The target is a response regulator from Hyphomicrobiales.

Target sequence: MGSGITTVVDGDETVRALIIEDETLIAFLLEETLESMGYTELKVAATQAEAVRLAREFPPALVTTDVRLLAGCGIDAALAICAERPVPVVFVTGNATRVRRRILEPVIVEKPFSPEALAPAIERARASPGLRPAIASV

Starting minibinder sequence: MSAYERARRMIRAHKRAIRRALRRAERERDSRRARRVKRRLRRALRDLERDGERDLRQIRRARNPREAERIYERANERIWREYRELERFLKRQ

A model of the two together, with the target as the first chain:
Amino acid sequence: MGSGITTVVDGDETVRALIIEDETLIAFLLEETLESMGYTELKVAATQAEAVRLAREFPPALVTTDVRLLAGCGIDAALAICAERPVPVVFVTGNATRVRRRILEPVIVEKPFSPEALAPAIERARASPGLRPAIASV
Amino acid sequence: MSAYERARRMIRAHKRAIRRALRRAERERDSRRARRVKRRLRRALRDLERDGERDLRQIRRARNPREAERIYERANERIWREYRELERFLKRQ
Repeated sequence: MGSGITTVVDGDETVRALIIEDETLIAFLLEETLESMGYTELKVAATQAEAVRLAREFPPALVTTDVRLLAGCGIDAALAICAERPVPVVFVTGNATRVRRRILEPVIVEKPFSPEALAPAIERARASPGLRPAIASV
Repeated sequence: MSAYERARRMIRAHKRAIRRALRRAERERDSRRARRVKRRLRRALRDLERDGERDLRQIRRARNPREAERIYERANERIWREYRELERFLKRQ
């Protein structure tokens, strides 16, 4: 009869992260890094469509995304996700210029990245969840 | 955080990621392809351990923080390049 355990699981996405990355080893690196920061429920999407679907089914507390995907664009994926529900987004990419052209005040970690660069970027992203397009007609 | 500590954490994260890939490969059905993948991943892990230890020694011997930072940056670039080469290898399998 003992119930010293809360029946409310972390009833939301506080430990959940979505990694949008189509290169498997890079996704593993991101998983290892985010796990060390307390994100214990990780999902990886390799395509734009998969990312949007996973974010709906398993709403994340954080999104990290590359820009260029084999099928789709990580910027477009993140915009679609945030249009439904603003979330912290960190762009992990070798093409920061493309992100800055599309997103107002984006949080970017440039490749090659070190794992310790992610923590302060995540904190900046958490302070301003969601994305604002830099150009309305993009 | 010092260049040494950042390098140590960077190397550890890459090693752990390669170990994750290796664990995944070890769960697959045995085949010539699977054995090639596991051998390559094990080699990458050994090389990273050896080269990472060398990087850490070089950073520790740095004359000043600027030199330590340059060594760190070169190590990070090299490890990233090697990691991408490993990714390309895996895609071809």

All structures and binding effects here are computed predictions that only experiments could confirm.

## Design 1

What do R6K and R9F, both in the binder's helix 1, do to the starting design?

Prediction: The design ranks better. Arg9 only grazes target Pro115, whereas Phe9 rests against both Pro115 and Thr33. Lys6 stays against target Glu116 but lacks the salt bridge of Arg6. The ring's added nonpolar contact may outweigh that loss. Both substitutions carry forward into the template, the best design so far.

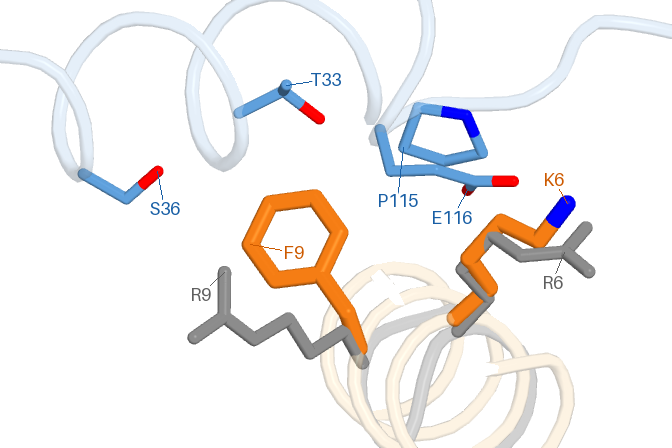
R9F and R6K near target Thr33, Ser36, Pro115 and Glu116, with old side chains gray, new ones orange and target residues blue. Throughout, dashed lines are the polar contacts of just the one model drawn; the text counts only contacts that most of the models share.

## Design 2

How does the template respond to Y72F, N76S and E87D in helix 3?

Prediction: Predicted binding is weaker. Without a hydroxyl, Phe72 loses the hydrogen bonds to target Ser114 and Glu116, although Ser76 gains one to Ser114. Binder Glu87 hydrogen-bonds to the backbone of target Thr24, Leu25 and Ile26. Asp87, one carbon shorter, bonds only to Leu25, which suggests that reach matters here.

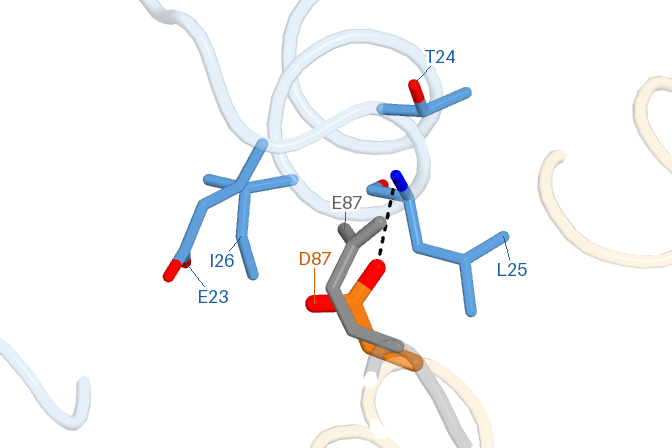
E87D beside target Glu23, Thr24, Leu25 and Ile26.

## Design 3

What happens with W80Y and L90F in helix 3?

Prediction: This pair ranks far worse. Binder Trp80 lies against target Ile26, Lys111, Pro112 and Phe113, and the smaller, more polar Tyr80 loses Phe113. Phe90 preserves the contact with target Leu25. Binder Tyr83 also loses its hydrogen bond to the Leu25 backbone and its contact with target Leu29, so the disturbance seems to spread.

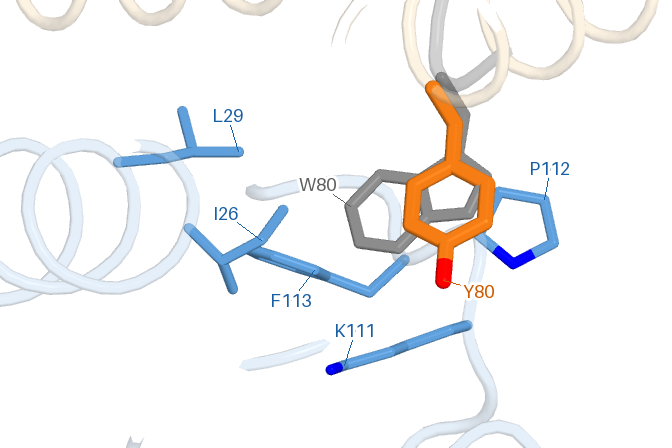
W80Y among target Ile26, Leu29, Lys111, Pro112 and Phe113.

## Design 4

How do F9V and R20N in helix 1 fare?

Prediction: Binding is predicted to be much weaker. Val9 gives up the phenyl ring's contact with target Thr33 and scarcely reaches Pro115. Binder Arg20 forms salt bridges with target Glu31, Glu32 and Glu35, while neutral Asn20 offers that acidic patch only a hydrogen bond to Glu32. Either loss could account for the drop.

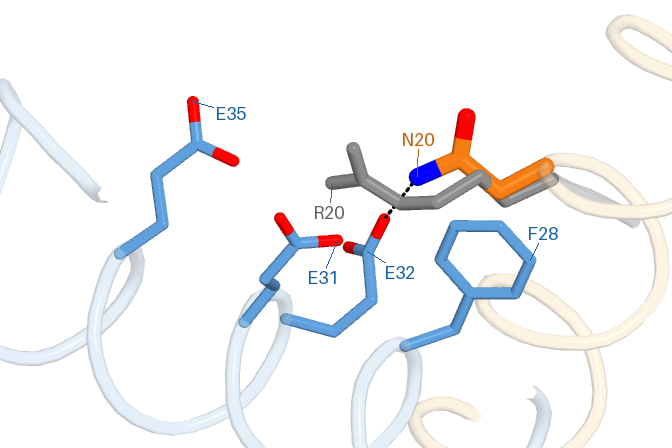
R20N facing target Phe28, Glu31, Glu32 and Glu35.

## Design 5

What follows from pairing W80F with E87D in helix 3?

Prediction: The result ranks far worse than the template. Phe80 touches the same target residues as Trp80. Asp87 keeps hydrogen bonds to the backbone of target Thr24 and Leu25 but not Ile26, and binder Arg84 gains a salt bridge to target Glu23. These modest shifts do not explain so large a fall.

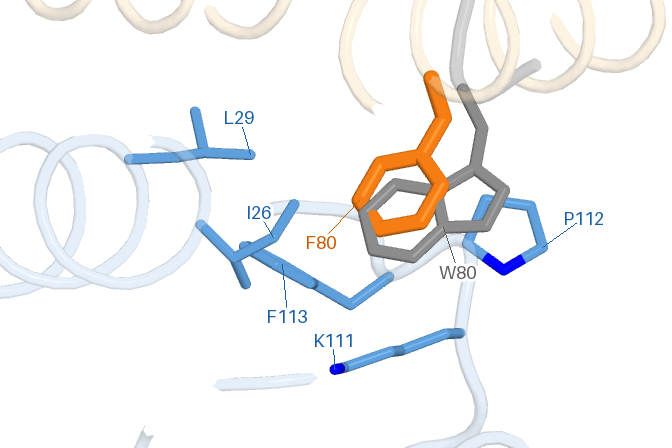
W80F with target Ile26, Leu29, Lys111, Pro112 and Phe113.

## Design 6

What if F9Y and A21P in helix 1 accompany E87D in helix 3?

Prediction: Predicted binding is far weaker. Tyr9 trades target Thr33 for Glu116, Asp87 again misses the backbone of target Ile26, and binder Lys91 loses its salt bridge to target Glu23. Pro21 still meets target Phe28, but proline lacks the backbone NH that a helix uses for hydrogen bonding and may distort helix 1.

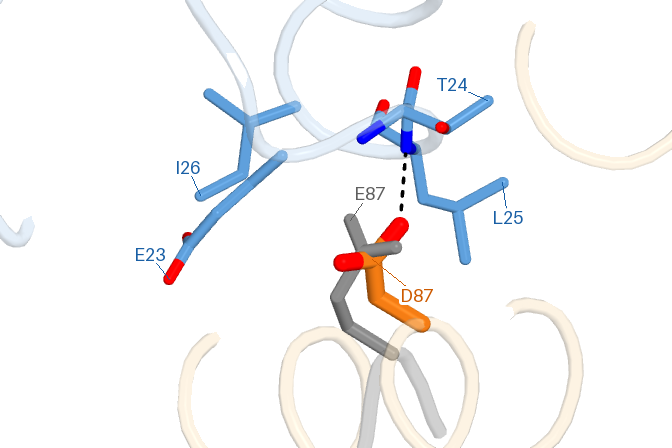
E87D next to target Glu23, Thr24, Leu25 and Ile26.

## Design 7

Where do A13R and R20M in helix 1 leave the design?

Prediction: It ranks far worse. Arg13 makes fuller contact than alanine with target Glu32, Thr33 and Pro115, but binder Phe9 loses Pro115, perhaps through crowding. Met20 remains on target Phe28 yet has no charge to pair with Glu31, Glu32 and Glu35, another likely cost.

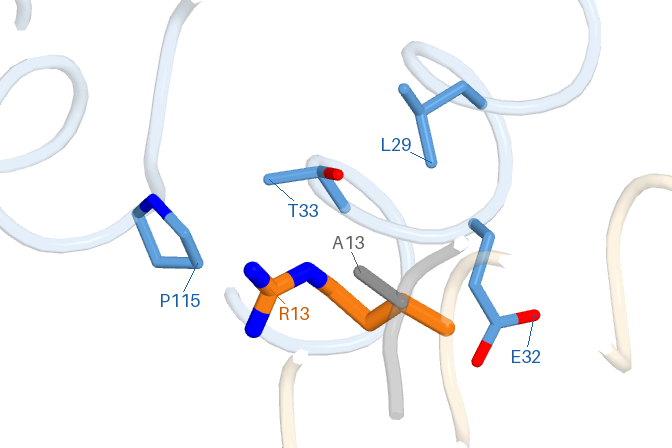
A13R near target Leu29, Glu32, Thr33 and Pro115.

## Design 8

What is the effect of F9W and A17L in helix 1?

Prediction: The design ranks far worse. It cannot be placed reliably on the target, so its new contacts are unknown. In the template, Phe9 sits against target Thr33 and Pro115, and Ala17 against target Phe28 and Leu29. One or both larger side chains may not fit.

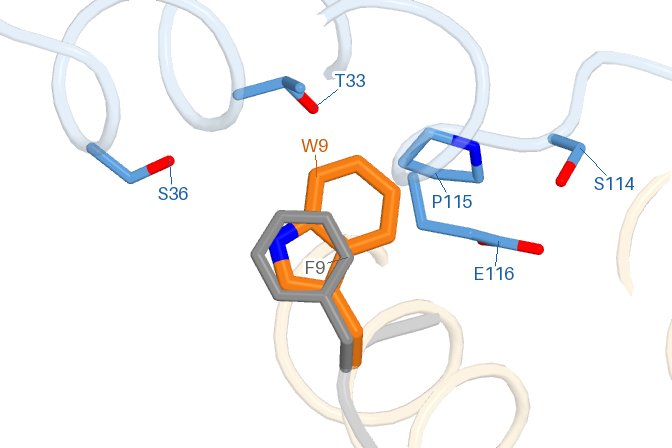
F9W laid onto the template's pose, near target Thr33, Ser36, Ser114, Pro115 and Glu116.

## Design 9

How do R16G and R20K in helix 1 combine with Y72F in helix 3?

Prediction: Predicted binding is stronger. Gly16 gives up a salt bridge to target Glu32. Lys20 keeps the positive charge, bridging to target Glu32 and Glu35 while lying along Phe28, Glu31 and Glu32. Phe72 exchanges its hydrogen bonds for close contact with target Ser114, and binder Trp80 gains a hydrogen bond to the backbone of target Phe113. No single substitution can be credited, and all three enter the template.

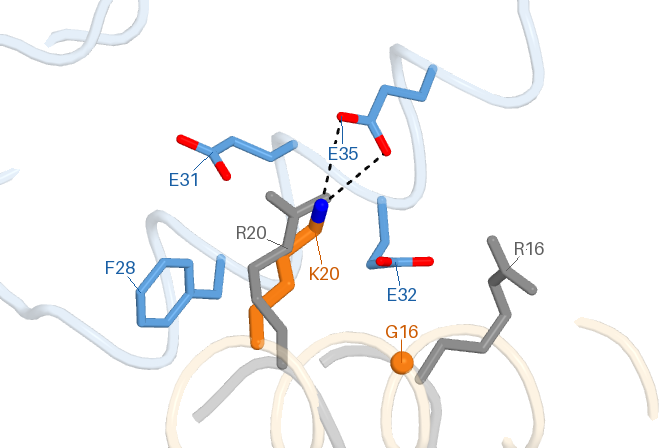
R20K and R16G opposite target Phe28, Glu31, Glu32 and Glu35.

## Design 10

What do A21Q in helix 1 and L86N in helix 3 do to this template?

Prediction: Together they rank far worse. Gln21 loses alanine's contact with target Phe28 and only brushes Thr24 and Leu25. Asn86 leaves target Leu25 without finding a stable partner. Polar amides appear to be poor replacements against this hydrophobic surface.

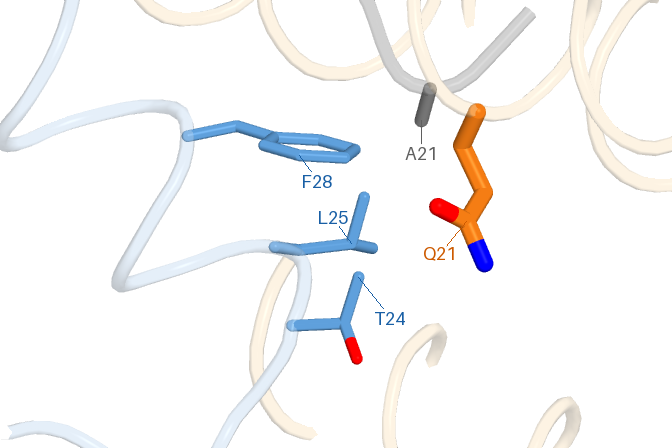
A21Q beside target Thr24, Leu25 and Phe28.

## Design 11

How does the binder take A17K in helix 1 with Y83S in helix 3?

Prediction: Much weaker binding is expected. Lys17 keeps alanine's contacts with target Phe28 and Leu29 and adds Leu25, but a charge among these nonpolar groups is probably costly. Tyr83 rests on target Leu25, whereas the small Ser83 hardly reaches it or Ile26.

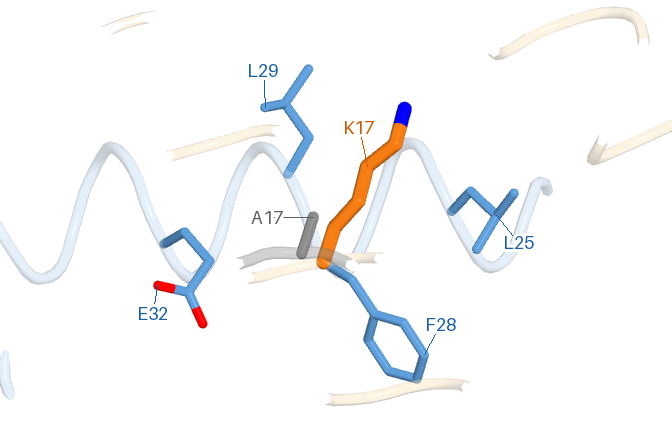
A17K among target Leu25, Phe28, Leu29 and Glu32.

## Design 12

What comes of K6E in helix 1 and L86Q in helix 3?

Prediction: The design ranks worse. Both positions keep their partners, Glu6 meeting target Glu116 and Gln86 meeting target Leu25. The chemistry may be at fault, since one substitution brings negative charges together and the other sets a polar group against leucine.

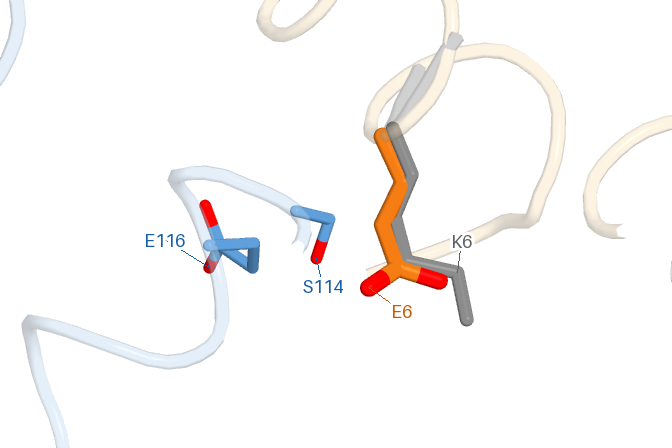
K6E near target Ser114 and Glu116.

## Design 13

What about K6S in helix 1 with K91Y in helix 3?

Prediction: Predicted binding weakens. Ser6 still touches target Glu116 but no longer offers an opposite charge. Tyr91 loses lysine's salt bridge to target Glu23 and makes no lasting contact. Removing positive charge near these acidic residues plausibly reduces attraction.

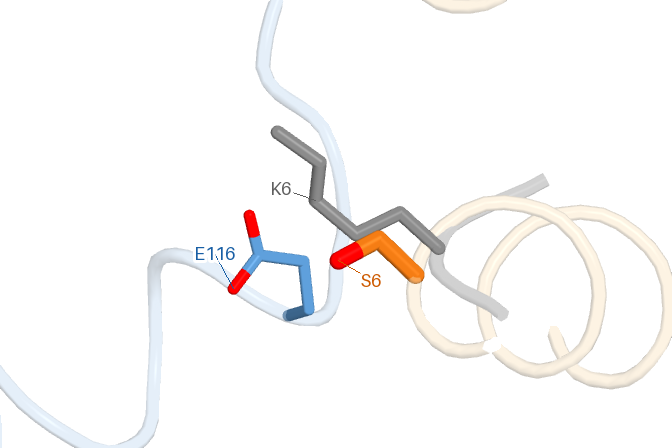
K6S beside target Glu116.

## Design 14

How do A17G in helix 1 and L90N in helix 3 affect the ranking?

Prediction: It is essentially unchanged, and the template stays. Gly17 only skims target Phe28 and Leu29, and Asn90 has little contact left with target Leu25. Gains elsewhere may compensate: binder His14 reaches target Pro115, binder Tyr83 reaches target Leu29, and binder Glu87 bonds to the backbone of target Ile26.

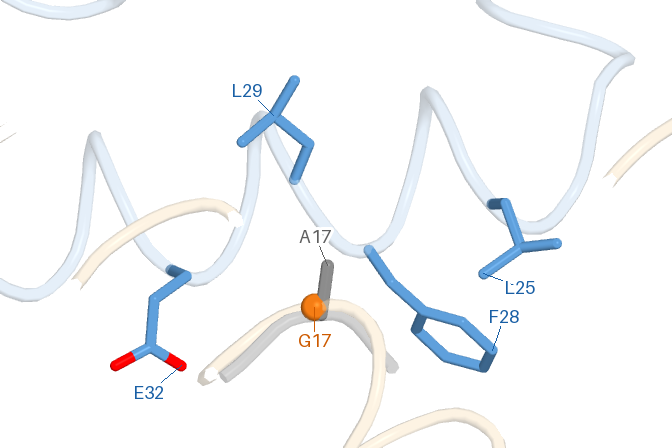
A17G with target Leu25, Phe28, Leu29 and Glu32.

## Design 15

What results from M1N in the binder's N-terminal loop, plus H14Y and G16Y in helix 1?

Prediction: This combination ranks far worse. Asn1 loses methionine's contact with target Glu116, while Tyr14 stays on target Leu29. Tyr16 settles against target Glu32, and binder Lys20 loses its salt bridges to Glu32 and Glu35. The new ring may be displacing the lysine from the acidic patch.

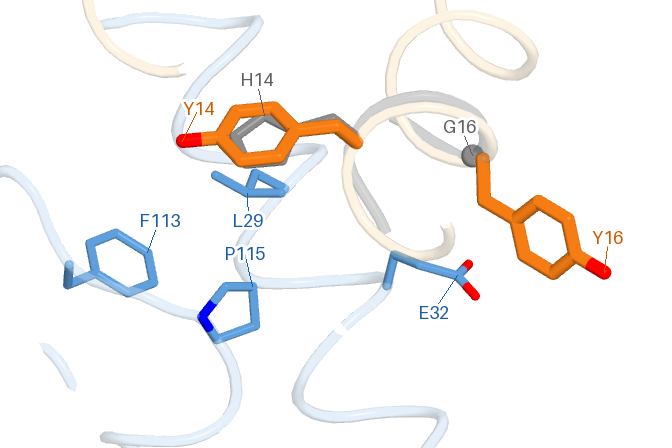
H14Y and G16Y near target Leu29, Glu32, Phe113 and Pro115.

## Design 16

How does H14L in helix 1 fare alongside E87R in helix 3?

Prediction: Computed binding is much weaker. Leu14 maintains the contact with target Leu29. Arg87 turns a like-charge encounter with target Glu23 into a salt bridge, but forfeits the hydrogen bonds to the backbone of Thr24 and Leu25. Those bonds may be worth more than the charge pair, although binder Trp80 also loses target Ile26.

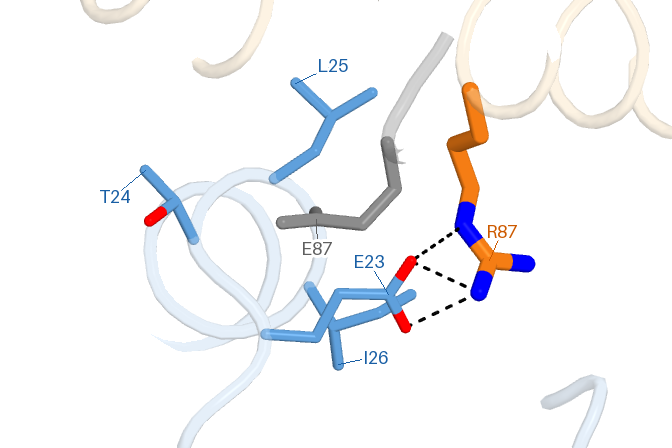
E87R facing target Glu23, Thr24, Leu25 and Ile26.

## Design 17

What happens when W80F is paired with Y83L in helix 3?

Prediction: The design ranks better and becomes the template. Phe80 loses tryptophan's hydrogen bond to target Phe113, but keeps its other contacts and adds Leu29 and Lys111. Leu83 covers target Leu25, Ile26 and Leu29, where Tyr83 meets only Leu25. Binder Arg84 replaces Lys91 as the salt-bridge partner of target Glu23. Since W80F also appears in the poorly ranked design 5, its value probably depends on the residues around it.

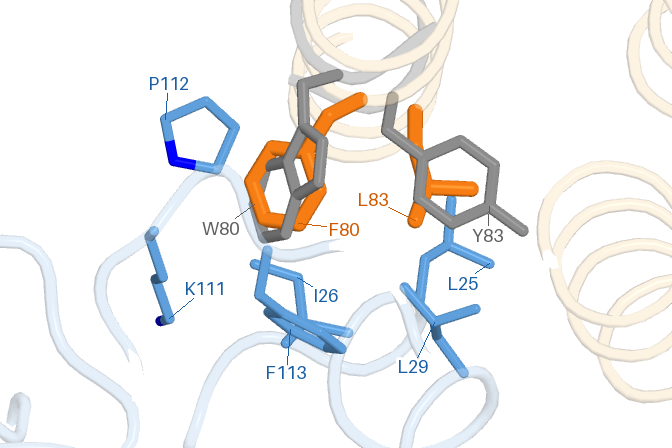
W80F and Y83L against target Leu25, Ile26, Leu29, Lys111, Pro112 and Phe113.

## What the predictions favor

Design 17 is the best overall and ranks far better than the start, with a confidently predicted interface. It carries R6K, R9F, R16G, R20K, Y72F, W80F and Y83L.

Final sequence: MSAYEKARFMIRAHKGAIRKALRRAERERDSRRARRVKRRLRRALRDLERDGERDLRQIRRARNPREAERIFERANERIFRELRELERFLKRQ

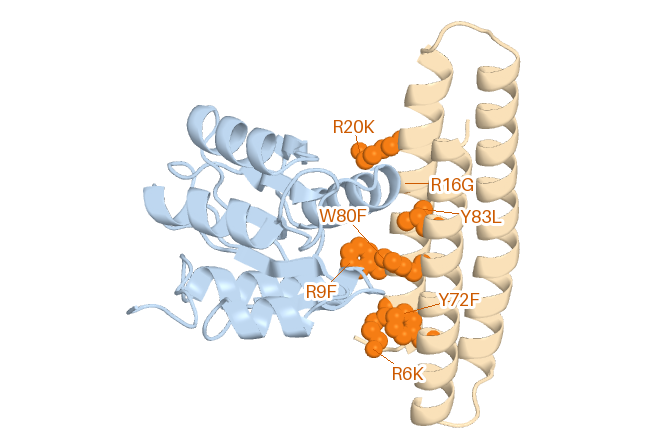
The whole final complex, with the target pale blue, the binder pale orange and side chains that differ from the start as orange spheres.

Because substitutions always come in groups, preferences at single positions are inferences. The predictions favor a hydrophobic center, with binder Phe80, Leu83 and Leu86 together covering target Leu25, Ile26, Leu29 and the loop from Lys111 to Phe113. In the binder's helix 1, they favor Phe9 against target Pro115, and small residues at positions 17 and 21 against target Phe28.

Around that center, they favor positive charge at binder position 20 for target Glu31, Glu32 and Glu35, at position 6 near target Glu116, and at 84 or 91 near target Glu23. Binder position 87 is best left as glutamate, which has the reach to accept hydrogen bonds from the backbone of target Thr24 and Leu25.

The binder changes to avoid, going by the lower-ranked designs, are a neutral residue at 20, bulk at 13, 16 or 17, proline or glutamine at 21, tyrosine at 80, serine at 83, polar amides at 86, and a shorter or positively charged side chain at 87.